# Side-chain swaps in a nanobody against a streptococcal membrane protein

The starting design was a 119-residue nanobody set against an integral membrane protein from Streptococcus, possibly just one domain of it. All structures and outcomes here were computed, not measured.

Target: MSQIDLQKLTKKNQEFIHIATQQFLKDGKTDAEIKAVFEEVLPKILEEQAKGTTARSLYGAPTHWAHSFTVKEQYEKSIQKKMMIQNS

Starting nanobody: QVQLQESGGGLVQAGGSLRLSCAASGITIRGNRMAWYRQTPGKQRERIAIILSFGIQYYVDSVKGRFTISRDDAKNTMYLQMNSLIPEDTAVYYCNLRRDDDEDAENFWGRGTQVTVSS

Predicted starting complex, target first:
Amino acid sequence: MSQIDLQKLTKKNQEFIHIATQQFLKDGKTDAEIKAVFEEVLPKILEEQAKGTTARSLYGAPTHWAHSFTVKEQYEKSIQKKMMIQNS
Amino acid sequence: QVQLQESGGGLVQAGGSLRLSCAASGITIRGNRMAWYRQTPGKQRERIAIILSFGIQYYVDSVKGRFTISRDDAKNTMYLQMNSLIPEDTAVYYCNLRRDDDEDAENFWGRGTQVTVSS
Repeated sequence: MSQIDLQKLTKKNQEFIHIATQQFLKDGKTDAEIKAVFEEVLPKILEEQAKGTTARSLYGAPTHWAHSFTVKEQYEKSIQKKMMIQNS
Repeated sequence: QVQLQESGGGLVQAGGSLRLSCAASGITIRGNRMAWYRQTPGKQRERIAIILSFGIQYYVDSVKGRFTISRDDAKNTMYLQMNSLIPEDTAVYYCNLRRDDDEDAENFWGRGTQVTVSS
């Protein structure tokens, strides 16, 4: 059960996933990391597409949305490194 | 010992089709990212198609709609179906397996198979 079923998505939402995946690959994300993101958001995307709402409307531009996961990760790593140095 | 072996290359007329295979031994492809690259003399190796461990596929624009990447994890083999071939597709095609890991990711490469498309 390691497959994500994209056939339930509209063509516009499939394009969102494709473009987001391209950005994740550019950012050096692993397959497990990409899969985890899509498994988290896919239920919401499916729910909203039934109402006529696109993933782009929910999350904005797919490249920016996808890249934000890397920006957040880099920030969190910098905080962890800073916390290893004892400070007040 | 990890080995990737490409097959299915050769000479084909423009408009024709070829199916490339990449059989892996010494490592399972299940759980690992697979890709096809191609290289023409004097140019950098270009990644033309990727298939993720969970089945999402990506293609560069020059092959989109003509080429189809697929995997059969049970046979430990990846494929590239190449349709509507044009002379610009002439290249050595390489199979790539990327072990799904952090900064220590390993890339394994086949020896390549020549594809030649005549006009």

Numbering runs sequentially along each chain, without an antibody scheme. In the nanobody's CDR2, L52 and S53 met target D31, F54 lay against I4, D31, I34 and K35, I56 against L6, T21 and F38, and Y58 against H18 and Q22. CDR1's R33 formed a salt bridge with target D31, and CDR3's D100 sat near that same acid.

Each mutant was compared with the baseline, the best design up to that point. Swaps always name nanobody residues.

## G55Y and R98K

According to the prediction, this mutant bound worse than the baseline. G55 in CDR2 had only grazed target Q3, and R98 in CDR3 had no steady contact. The mutant could not be placed reliably, which those sparse contacts did not explain.

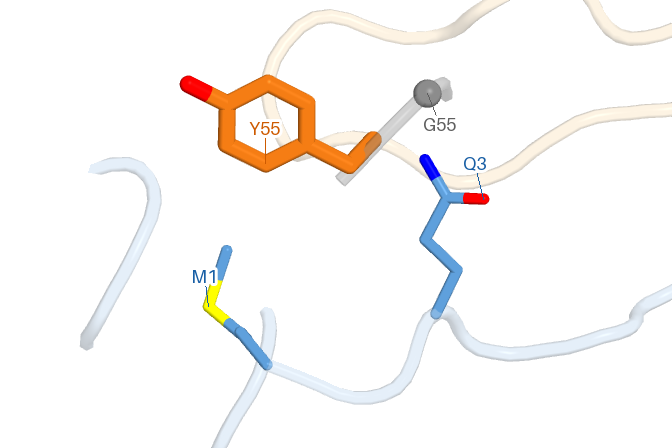
G55Y near target M1 and Q3, with the old side chain gray, the new one orange and target residues blue. Dashes in these pictures mark polar contacts in a single prediction; some don't hold up in repeat predictions, and the text doesn't count them.

## Q57I and Y58N

The predicted interface for this pair was far better than the baseline's. Y58 had leaned on target H18 and hydrogen-bonded to Q22, whereas N58 bonded to the backbone of H18. Position 57 went from brushing H18 to bonding with it through its own backbone. Nanobody I50 also reached target L25, and F54 gained a backbone bond with I4. The smaller asparagine may have let CDR2 settle closer to the helix, though neither swap was tested alone. Both were carried forward.

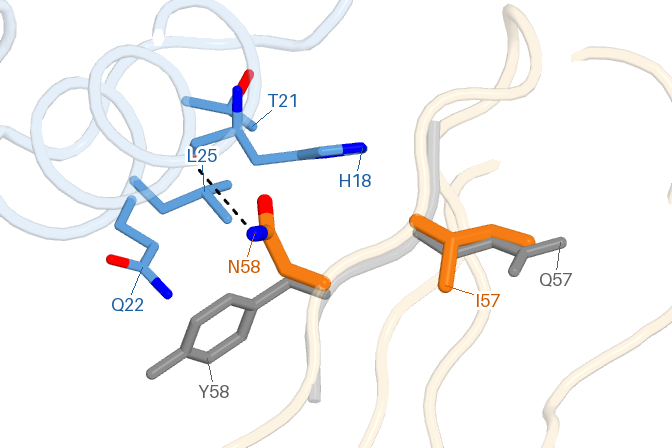
Y58N and Q57I beside target H18, T21, Q22 and L25.

## R33L and F54I

With these swaps in place, predicted binding was far weaker, and no dependable pose emerged. Leucine could not replace R33's salt bridge to target D31 or its hydrogen bond to the K29 backbone. Isoleucine also offered less surface than the F54 ring. Either loss could have been responsible.

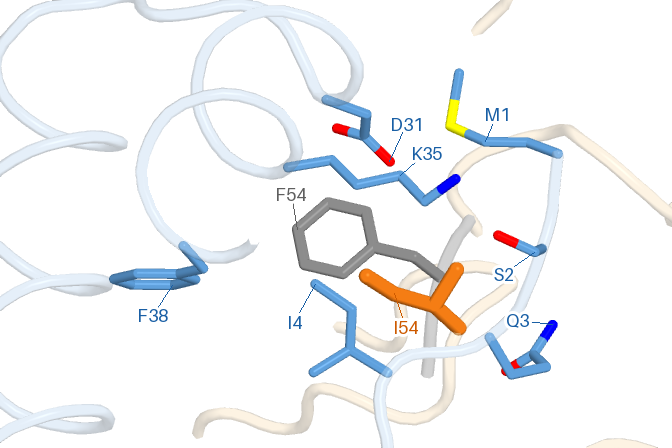
F54I overlaid on the baseline pose, near target I4, D31, K35 and F38.

## L52Y and F54Y

This mutant was predicted to bind far worse, and its position was uncertain. L52 had rested on target D31, with F54 nearby against I34 and K35. A new ring at 52 and an added hydroxyl at 54 may have crowded this patch.

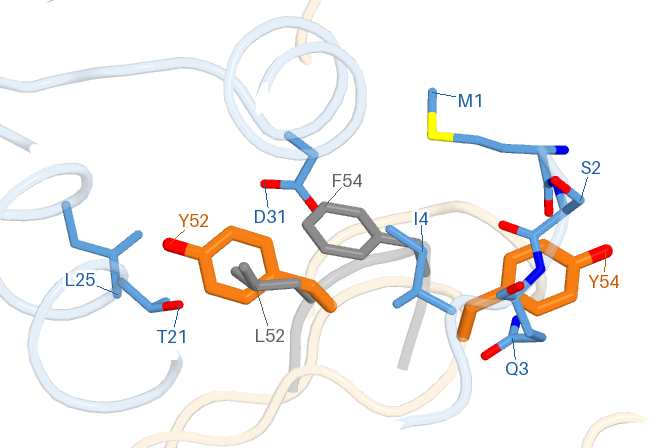
F54Y and L52Y overlaid on the baseline pose, near target I4, L25 and D31.

## F54D and I57P

The computed interface was far poorer, with no settled pose. Aspartate replaced a hydrophobic ring with a negative charge that would probably repel target D31. Proline, lacking an amide hydrogen, may have disturbed the backbone bond between position 57 and target H18.

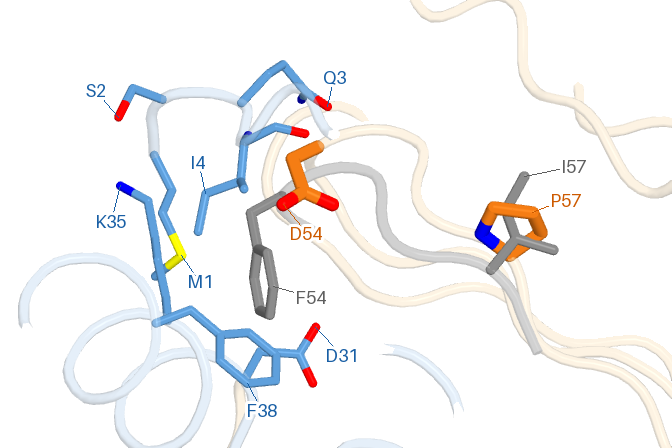
F54D and I57P overlaid on the baseline pose, with target I4, D31, K35 and F38.

## S53G and F54Y

With this pair, expected binding fell far below the baseline, and docking was unreliable. S53 had held target D31 through both backbone and side chain, and glycine removed the side-chain bond. F54Y again had a companion swap, so its own cost remained unknown.

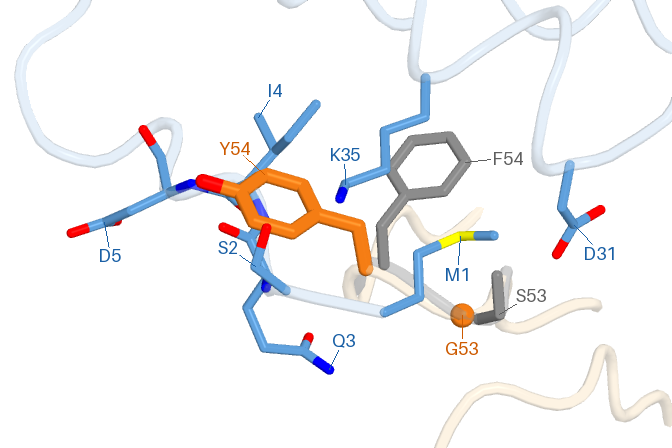
F54Y and S53G overlaid on the baseline pose, near target Q3, I4, D31 and K35.

## R33S and I56L

The prediction put this mutant far behind the baseline and left its pose unresolved. Serine was uncharged and probably too short to reach target D31 as R33 had. Leucine preserved the hydrophobic character of I56, which had touched target L6 and F38.

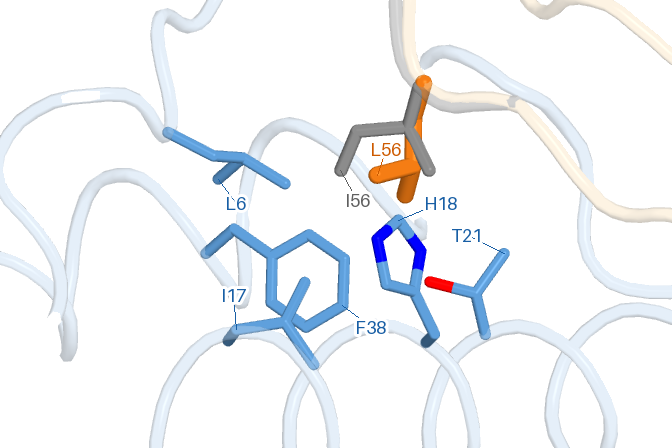
I56L overlaid on the baseline pose, near target L6, T21 and F38.

## M34L and I56L

The modelled interface improved on the baseline's. L56 kept target L6 and F38 and added T21, suggesting that its branching suited this largely hydrophobic patch. Position 34 in CDR1 made no steady contact before or after, although an indirect effect was possible. Nanobody N58, Y59 and K64 gained contacts with target H18, while F54 and G55 lost backbone bonds to I4 and Q3.

Both swaps were kept. Since I56L was tolerated here, R33S became the likelier cause of the preceding result.

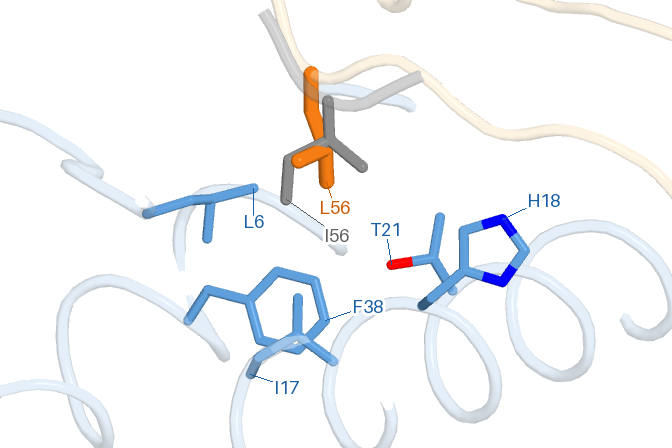
I56L among target L6, I17, H18, T21 and F38.

## L52F and L56K

With these swaps, predicted binding was far weaker, and the nanobody had no clear placement. Lysine brought a charge to the patch where L56 had met target L6 and F38, probably at a desolvation cost. Phenylalanine may have been too large for L52's place against D31 and I34.

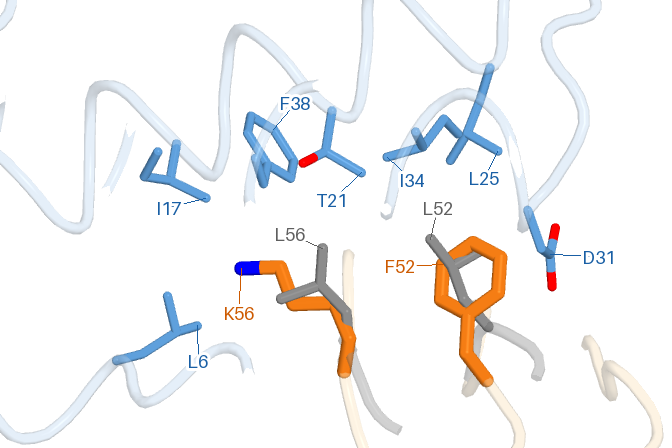
L56K and L52F overlaid on the baseline pose, near target L6, D31, I34 and F38.

## R33N and L56F

According to the prediction, this mutant bound far worse, without a trustworthy pose. Neutral asparagine could not keep R33's salt bridge to target D31, and a rigid ring may have fitted poorly where L56 met L6, T21 and F38.

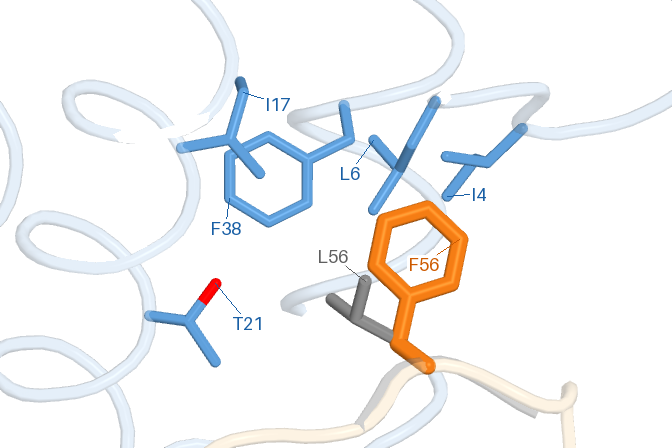
L56F overlaid on the baseline pose, near target L6, T21 and F38.

## F54W and D100R

The predicted interface was better than the baseline's. W54 retained contacts with target I4, D31, I34 and K35, reached F38, and hydrogen-bonded to the D31 backbone, something phenylalanine's ring could not do. R100 made no steady contact, but the swap removed a negative charge near target D31. Nanobody D101 now met T30 and the D31 backbone, and K64 formed a salt bridge with E15. Either swap could have helped, and both entered the baseline.

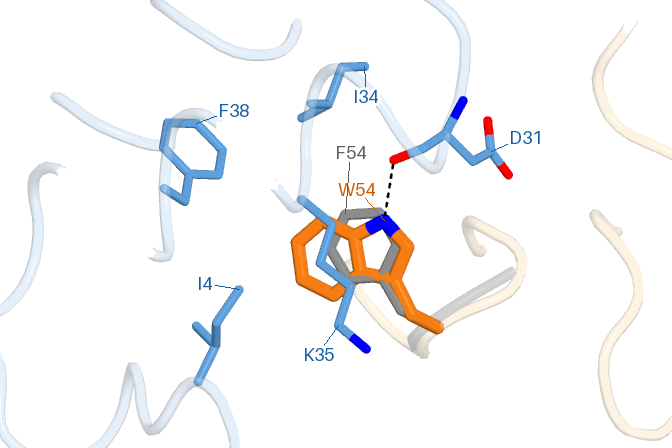
F54W against target I4, D31, I34, K35 and F38.

## N58S and Y59N

With this pair in place, computed binding was weaker. N58 had bonded to the backbone of target H18 and lain against H18, T21 and L25, while Y59's backbone had bonded to H18 and Q22. Both replacements only skimmed the helix, and framework residues D61 and K64 lost their hold on Q22 and H18, respectively. The shorter side chains apparently loosened this edge.

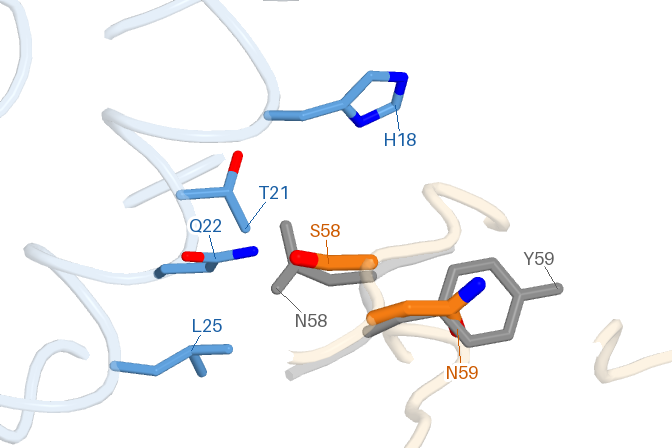
N58S and Y59N beside target H18, T21, Q22 and L25.

## R33Y and N58W

This mutant was predicted to bind far worse and could not be positioned with confidence. Tyrosine gave up R33's charge pairing with target D31, and tryptophan probably overfilled N58's space beside H18, T21 and L25.

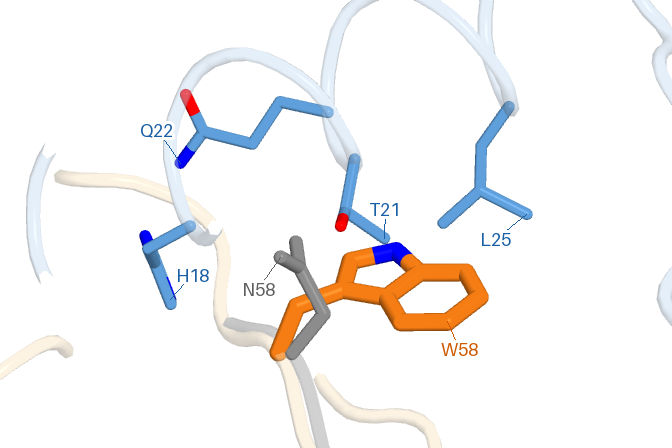
N58W overlaid on the baseline pose, beside target H18, T21, Q22 and L25.

## L56V and N58Y

The computed interface was far worse, and the pose was in doubt. Valine may have been too short to span target L6, T21 and F38. Restoring the original tyrosine removed the asparagine that bonded to the H18 backbone, perhaps undoing the earlier gain.

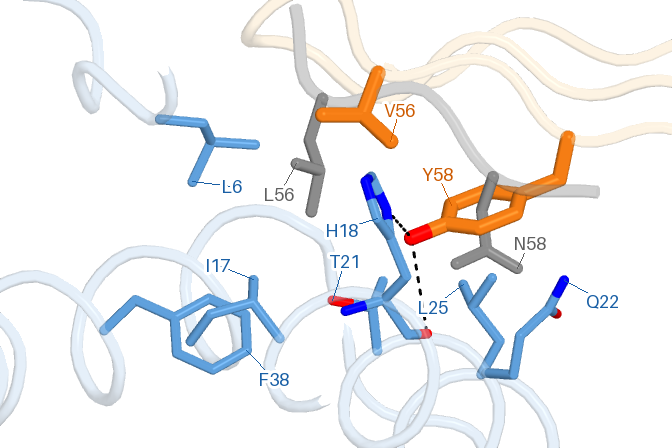
N58Y and L56V near target L6, H18, T21, L25 and F38.

## L52K and N58H

With these swaps, expected binding was far weaker, and no firm pose was found. Lysine might have paired with target D31, but it replaced a leucine that also touched hydrophobic I34. Histidine's ring may not have reproduced N58's fit against H18.

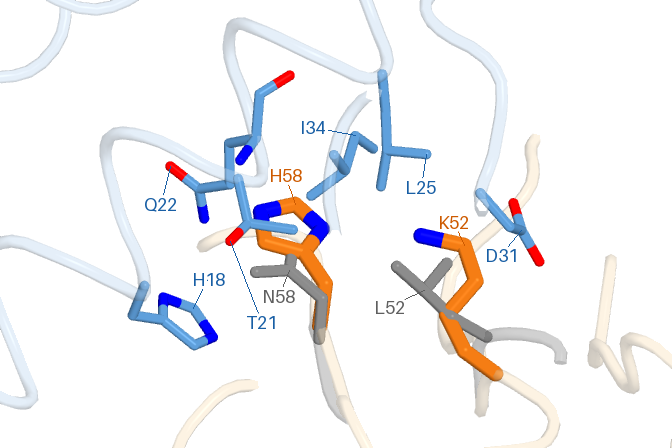
N58H and L52K overlaid on the baseline pose, near target H18, L25, D31 and I34.

## R33G and L56Y

According to the prediction, this mutant bound worse, in a shifted pose. G33 traded the salt bridge with target D31 for a backbone hydrogen bond. Y56 left L6 and F38 to lie against H18, T21 and L25, suggesting that the ring did not fit leucine's site. W54 gained target I17, but L52 lost I34. The baseline stood.

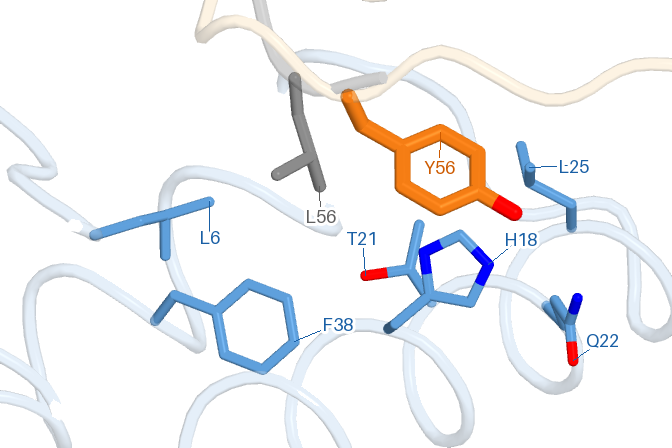
L56Y among target L6, H18, T21, Q22, L25 and F38.

## The final design

The best design carried M34L, F54W, I56L, Q57I, Y58N and D100R. It was predicted to bind far better than the start, with a confidently modelled interface.

Final nanobody: QVQLQESGGGLVQAGGSLRLSCAASGITIRGNRLAWYRQTPGKQRERIAIILSWGLINYVDSVKGRFTISRDDAKNTMYLQMNSLIPEDTAVYYCNLRRRDDEDAENFWGRGTQVTVSS

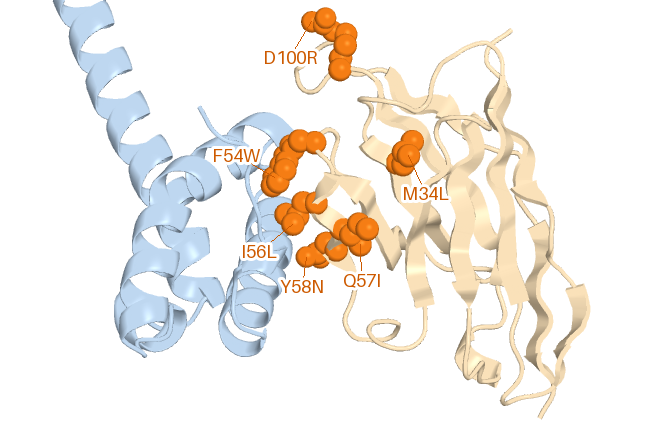
The final complex, with the target pale blue, the nanobody pale orange and side chains that differ from the start as orange spheres.

## What the target wanted

Because swaps came in pairs, these preferences are inferences. Around target D31, the predictions favored a positive arginine at nanobody position 33, a hydrogen-bonding serine at 53 and leucine at 52. On the adjoining hydrophobic surface, they favored tryptophan at 54, reaching I4, I34 and F38, and leucine at 56, against L6, T21 and F38. Along the helix bearing H18 and Q22, they favored a compact asparagine at 58 and tyrosine at 59, supported by framework D61 and K64.

Changes to avoid, on the same predictions, were losing R33, placing charges at 52, 54 or 56, putting rings at 52, 56 or 58, and shrinking the side chains at 53, 54, 56 or 59.